# A nanobody against the helical face of an A/B barrel

The starting design is a nanobody (VHH) that sits against the helices of a stress-response A/B barrel domain-containing protein.

Target: MTIRNVVMWKLATEDPAERAEQAARIKAGLESLPAAVPEILSFEVGIDALFPGDNHDVVLIGDFADAEALQRYIDAPAHKEVAGYIRTVVGGRSAVDFEL

Starting design: QVQLVETGGGLVQPGGSLRLSCTASGFIFVIYDMHWVRQAPGKGLEWLSSIRFLTNATSYADSVKGRFTISRDNAKNTLYLQMNSLQPDDTAVYFCARSLLTPKSGELAYWGQGTQVTVSS

Here is the predicted structure of the unmutated complex.
Amino acid sequence: MTIRNVVMWKLATEDPAERAEQAARIKAGLESLPAAVPEILSFEVGIDALFPGDNHDVVLIGDFADAEALQRYIDAPAHKEVAGYIRTVVGGRSAVDFEL
Amino acid sequence: QVQLVETGGGLVQPGGSLRLSCTASGFIFVIYDMHWVRQAPGKGLEWLSSIRFLTNATSYADSVKGRFTISRDNAKNTLYLQMNSLQPDDTAVYFCARSLLTPKSGELAYWGQGTQVTVSS
Repeated sequence: MTIRNVVMWKLATEDPAERAEQAARIKAGLESLPAAVPEILSFEVGIDALFPGDNHDVVLIGDFADAEALQRYIDAPAHKEVAGYIRTVVGGRSAVDFEL
Repeated sequence: QVQLVETGGGLVQPGGSLRLSCTASGFIFVIYDMHWVRQAPGKGLEWLSSIRFLTNATSYADSVKGRFTISRDNAKNTLYLQMNSLQPDDTAVYFCARSLLTPKSGELAYWGQGTQVTVSS
């Protein structure tokens, strides 16, 4: 039962330059994870192109073999490093984990 | 654990060139701004150059502008400093350094052991 993880973040900053830099850093960090975390079956990261400051800023779509694989990904040191940075800049987070 | 290891130093004649390397491990290299600093004998630390994460946006101290080039290879977790037209005043221990991951900070938090560069006849 493949699990699809969808997460969206809204950045706390109201400065457009800070927002763009922070979104790019989150995307680069997330995109580095498949090389470090074998549990990741697929990973897609997007930055909002049209309505910055209005829409959520970054989306992650990731696939995992099962809930246990997702948990190992959550616990991985590389994931914790990226998630740690995100927590310092995020103003809102929304997530859904569903079966395919 | 964060590790930064500088290599490529040595003895070179005035006017010569060297390329320094800094191999990074224990952190996600691609998301950090990286820097070169040096310390000449009996002197304090001098910032030389920085390169922004992801982009190639670079900056240089006036003392090295036009002679030194910072670059990075994110696939190899490696930072470089190409040093041309070296002069005796460039004699120093060269360190690579990493910024903190704070929203407003370019502060340097971690350094390597350094590599000695000696420019002398």

Nothing here is measured: the structures are predicted, and each outcome comes from comparing computed interfaces. Numbering is sequential along each chain, with no antibody scheme.

In the binder's CDR1, I28 and Y32 meet target E81, while I31 lies on target R25 and A28. CDR2 brings R52 and F53 to target E21, and CDR3 rests L101 on target R25 and Y85, and P103 on target V89. All substitutions are in the binder, and each step starts from the best design so far.

## Across the three loops

The first step pairs I28N with Y32N. I28 packs against target A78 and E81, with a backbone hydrogen bond to E81, and Y32 also hydrogen-bonds to that glutamate. Predicted affinity decreases sharply. No reliable pose emerges; asparagine probably supplies neither isoleucine's nonpolar surface nor tyrosine's reach.

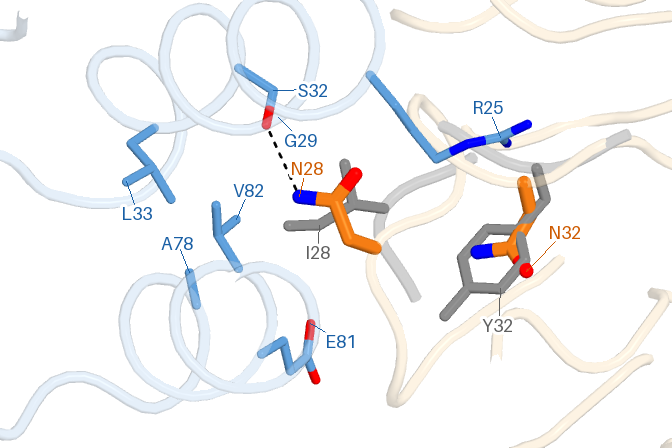
I28N and Y32N near target A78 and E81, with old side chains gray, new ones orange and target residues blue. Throughout, dashed lines are the polar contacts of just the one model drawn; the discussion ignores those that don't recur across predictions.

Next come F27R and R52K. F27 grazes target E81, while R52 forms a salt bridge with target E21, close to the like-charged R25. The result is a large decrease in predicted affinity, with an uncertain pose. Lysine keeps the charge, so salt-bridge geometry or the loss of F27 may be responsible.

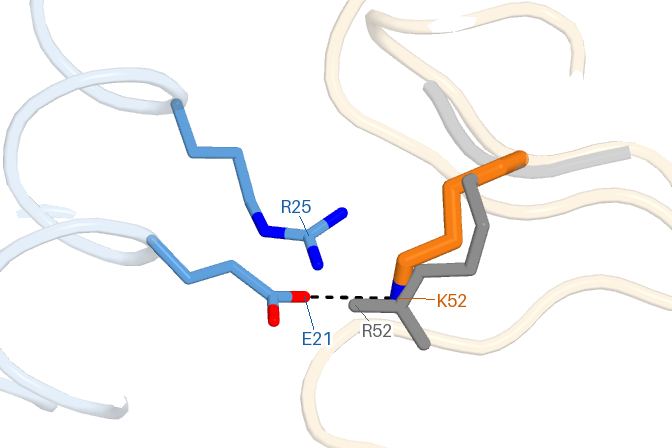
R52K beside target E21 and R25.

In CDR3, P103Y replaces the proline on target V89, and K104H a lysine with no steady partner. Predicted affinity decreases. Neither new residue holds a contact, suggesting that the proline's packing or rigidity is missed.

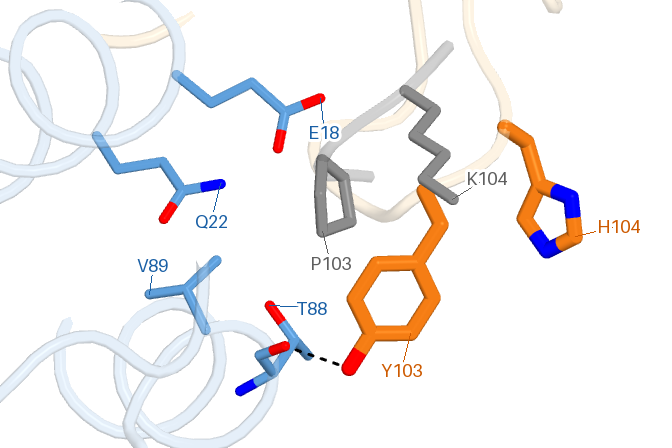
P103Y and K104H with target E18, Q22, T88 and V89.

## CDR1 around target E81

I28L alters the branching of the residue on target A78 and E81, while V30L lengthens one that brushes target A28 and S32. Together they decrease predicted affinity. The binder cannot be placed confidently, so contacts offer no explanation.

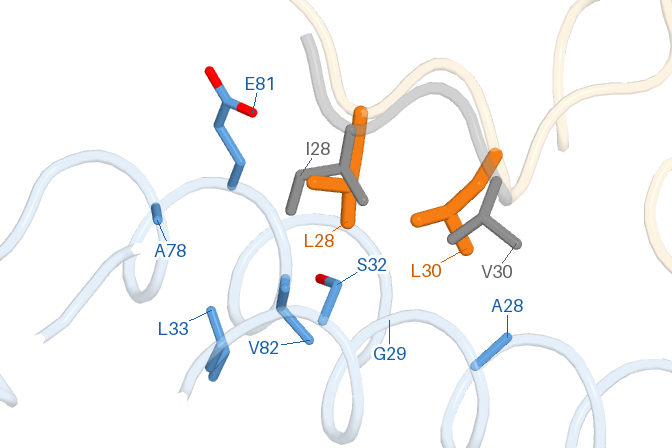
I28L and V30L near target A28, S32, A78 and E81.

I28P and Y32F change both residues that hydrogen-bond to target E81. Predicted affinity falls steeply, leaving no dependable pose. Each removes a potential hydrogen-bond donor, and either could account for the loss.

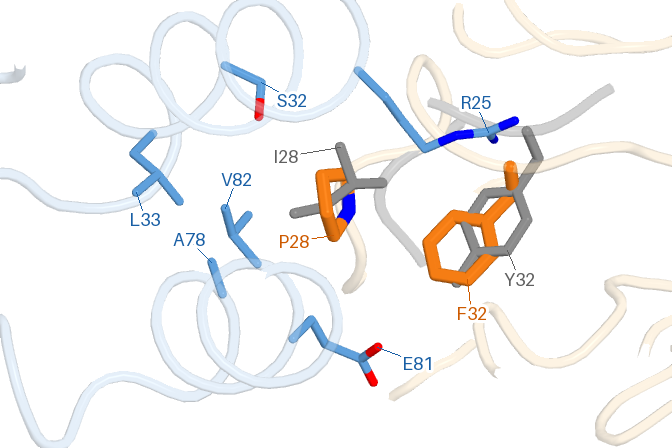
I28P and Y32F around target A78 and E81.

Y32F alone removes just the hydroxyl directed at target E81. Again predicted affinity decreases greatly. The pose is unresolved, but since the ring remains, the hydroxyl's bond to the carboxylate is probably what matters.

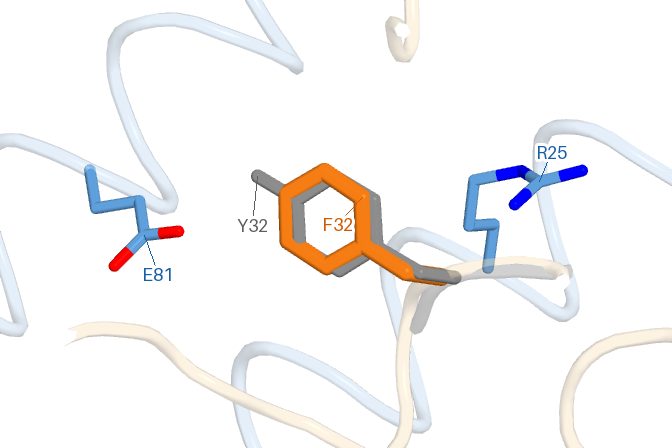
Y32F with target R25 and E81.

I28P alone replaces the isoleucine lying on target A78 and E81. It too brings a large decrease in predicted affinity, without a settled pose. Proline lacks a backbone NH and restricts the loop, which plausibly disrupts the backbone bond to E81.

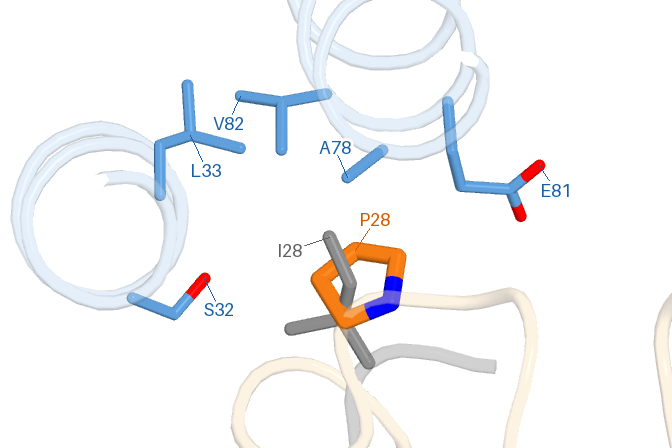
I28P near target A78, E81 and V82.

## CDR1 and CDR2 along the helices

I28N now accompanies F53R, changing both the contact with target A78 and E81 and the ring covering target E21, A24 and R25. Predicted affinity drops sharply, and the placement is unreliable. An arginine might be repelled by target R25, though I28N could be enough by itself.

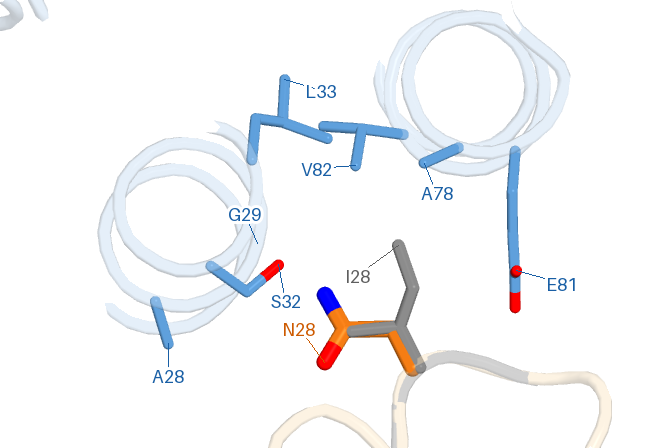
I28N, laid onto the earlier design's pose, near target A78 and E81.

I28M with Y32N puts a flexible chain and a short amide where isoleucine and tyrosine hold target E81. The decrease in predicted affinity is large. There is no trustworthy pose to inspect, but asparagine is probably too short to replace the tyrosine's bond.

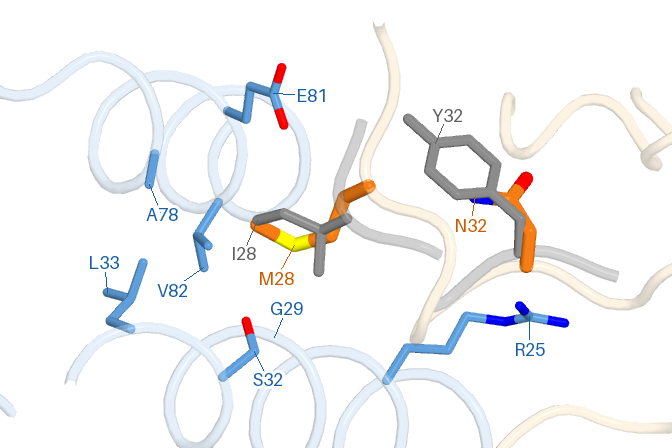
I28M and Y32N with target R25, A78 and E81.

Still on the starting design, F53W enlarges the ring over target E21, A24 and R25. Predicted affinity increases, and this becomes the best design so far. W53 keeps that packing and adds a hydrogen bond to E21, while binder L54 settles against target A24. The indole seems suited to this patch, offering a broad face to the alanine and the aliphatic stems of the charged residues, and an NH to the glutamate.

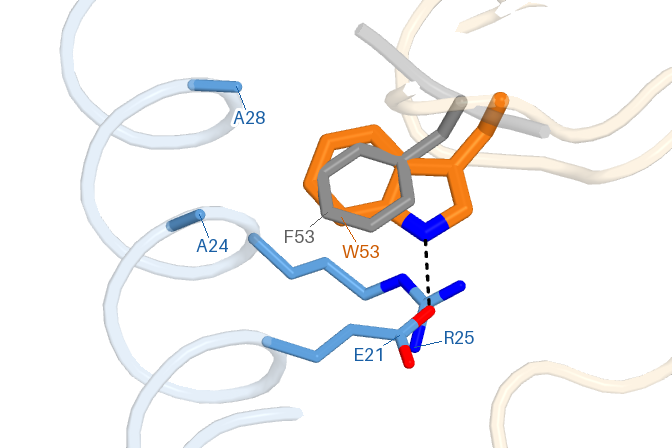
F53W against target E21, A24, R25 and A28.

With W53 in place, F27L and V30Y change residues that only skim target E81 and A28, respectively. Predicted affinity decreases steeply, and no pose is convincing. Tyrosine may crowd the helix, or F27 may support the shape of CDR1.

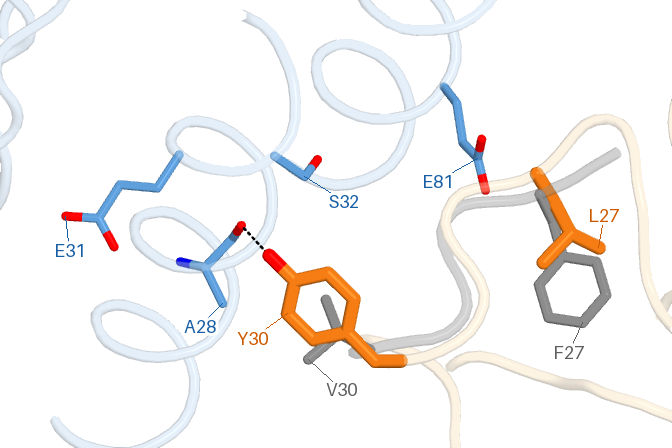
V30Y and F27L near target A28, E31, S32 and E81.

V30L returns alongside A109G. V30 lightly touches target A28, and A109 in CDR3 has no stable contact. This pair increases predicted affinity, and both are carried forward. L30 now packs against A28, while G109 stays uninvolved. Leucine's extra reach over the small alanine is a plausible reason, though glycine could contribute through the loop. The earlier loss with I28L and V30L now looks more likely to come from I28L, although the background differs.

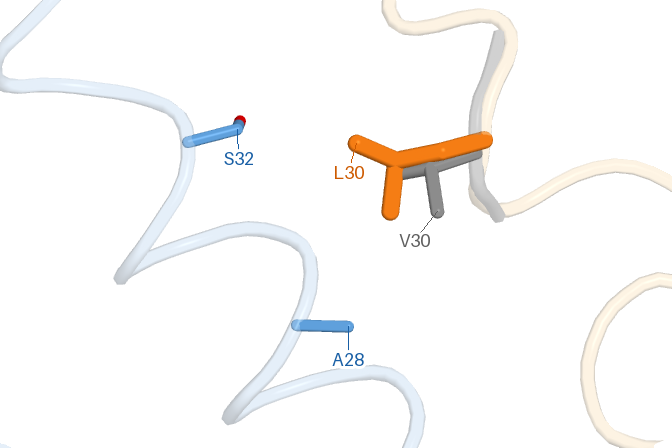
V30L beside target A28 and S32.

L30V and W53F restore the original residues where leucine meets target A28 and tryptophan spans target E21, A24, R25 and A28. Predicted affinity goes down. V30 hardly reaches A28, and F53 lacks the E21 hydrogen bond. Binder D33 gains a salt bridge to target R25 and binder P103 meets target T88, apparently without making up the difference.

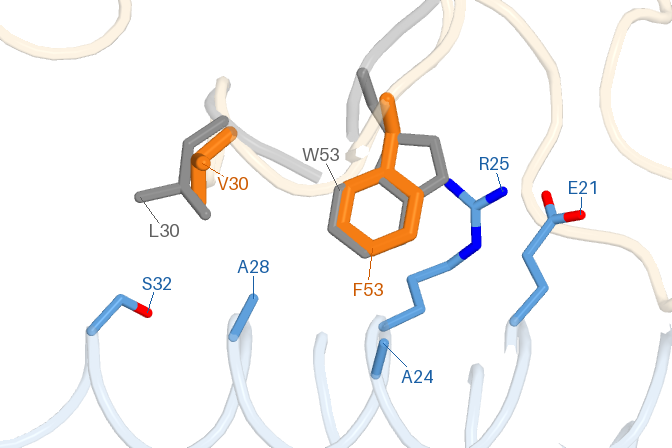
W53F and L30V along target E21, A24, R25 and A28.

I28Y with Y32N changes the pair bonded to target E81, adding a ring at one position and removing it at the other. A large decrease in predicted affinity follows, with no clear pose. This fits a need for the Y32 hydroxyl, though bulk at position 28 may also hurt.

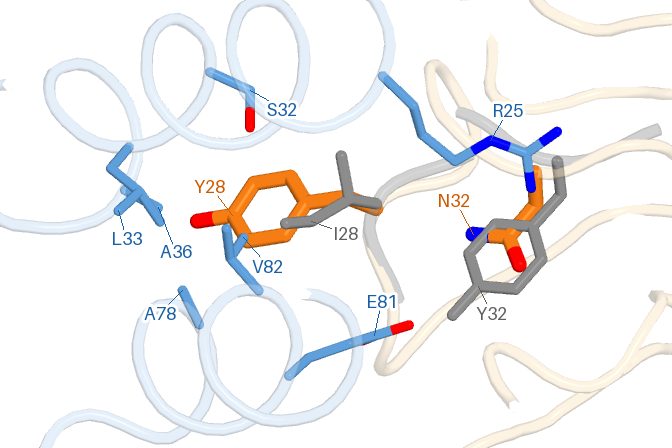
I28Y and Y32N near target L33, A36, A78 and E81.

## CDR3 and the surroundings of target R25

I31V shortens a residue that packs against target R25 and A28 and makes a backbone hydrogen bond to R25. With it, L101I moves the branch point of the side chain on target R25 and Y85. Predicted affinity decreases sharply. V31 retains its contacts; I101 keeps Y85 but trades packing on R25 for a backbone hydrogen bond, and binder W53 loses its packing against target E21 and A28. The fit around R25 seems sensitive to shape, though neither substitution can be singled out.

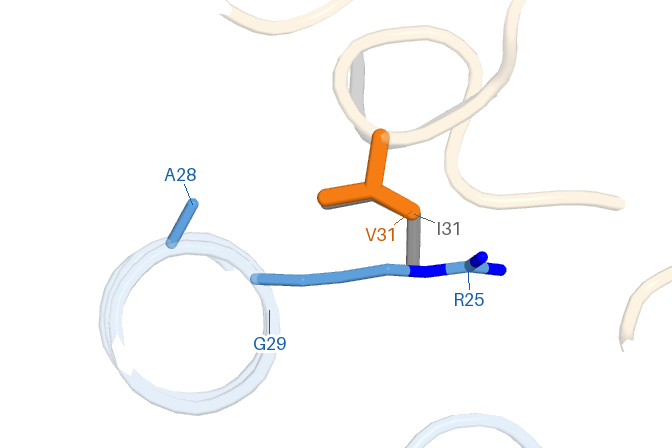
I31V with target R25, A28 and G29.

W53F is next paired with S105P, replacing the indole bonded to target E21 and a serine with no lasting contact. Predicted affinity decreases. F53 covers target A24, R25 and A28 but leaves E21. Binder I31 and L101 stop packing on R25, and L101 also leaves target Y85, while binder D33 pairs with R25 and binder L100 meets Y85. The proline may shift CDR3, compounding the loss of the indole.

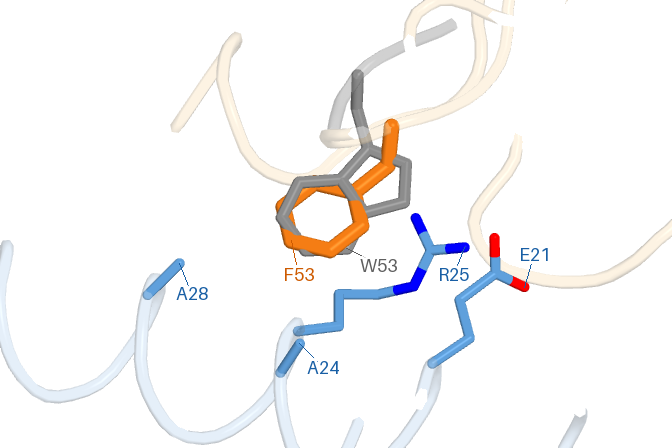
W53F over target E21, A24, R25 and A28.

Another step combines W53F, at the same E21 contact, with E107D, which shortens a glutamate that has no regular target partner. Here too predicted affinity declines. F53 packs only on target A24 and R25, D107 finds no partner, and the salt bridge from binder D33 to R25 reappears. Losing tryptophan's bond and breadth is the simplest reading.

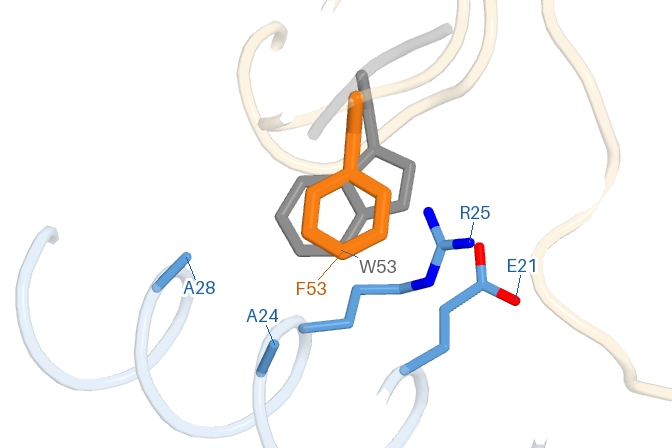
W53F facing target E21, A24, R25 and A28.

T102G and E107P change two CDR3 residues, neither in steady contact with the target. Predicted affinity increases, and both are kept. G102 only brushes target R25, Y85, T88 and V89, and P107 holds no contact. The gains are nearby: binder P103 adds a backbone hydrogen bond to target Q22 and packs against T88, and binder K104 forms a salt bridge with target E18. Glycine's freedom, proline's constraint or both probably let the loop present these residues better.

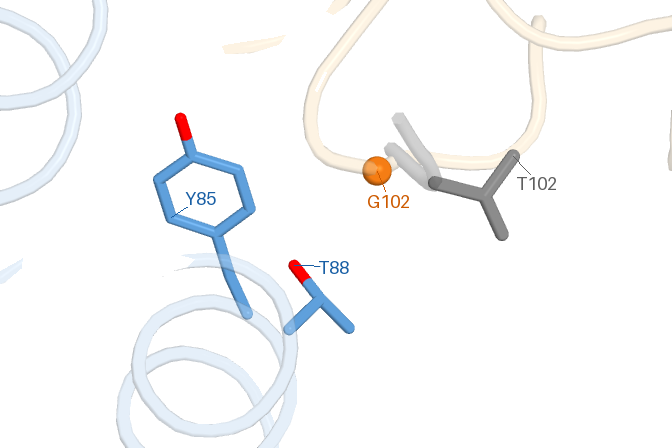
T102G near target Y85 and T88.

## The whole interface

This last design is the best overall, carrying V30L, F53W, T102G, E107P and A109G. Its predicted affinity is far above that of the start, and its interface is modelled with confidence.

Final design: QVQLVETGGGLVQPGGSLRLSCTASGFIFLIYDMHWVRQAPGKGLEWLSSIRWLTNATSYADSVKGRFTISRDNAKNTLYLQMNSLQPDDTAVYFCARSLLGPKSGPLGYWGQGTQVTVSS

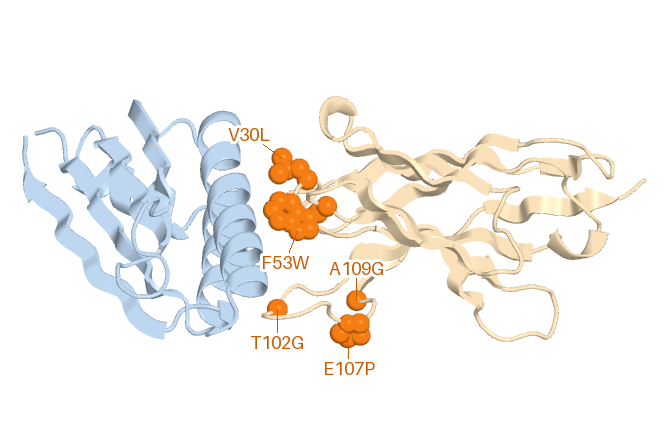
The final complex, target pale blue and binder pale orange, with side chains that differ from the start as orange spheres.

The predictions favor a binder that holds target E81 with both the backbone of I28 and the hydroxyl of Y32. Along target E21, A24, R25 and A28, they favor tryptophan at binder position 53, a broad ring with a hydrogen-bond donor, supported by aliphatic L30 and I31 and the R52 salt bridge. In CDR3 they favor L101 across target R25 and Y85, P103 on target T88 and V89, and a loop shape that brings positive K104 to target E18.

Only the preferences at binder positions 28, 32 and 53 have support from single substitutions; the rest are inferred from pairs. The predictions argue against proline at 28 and phenylalanine at 32 or 53, and against assuming that swaps among leucine, isoleucine and valine are harmless where the binder already fits closely.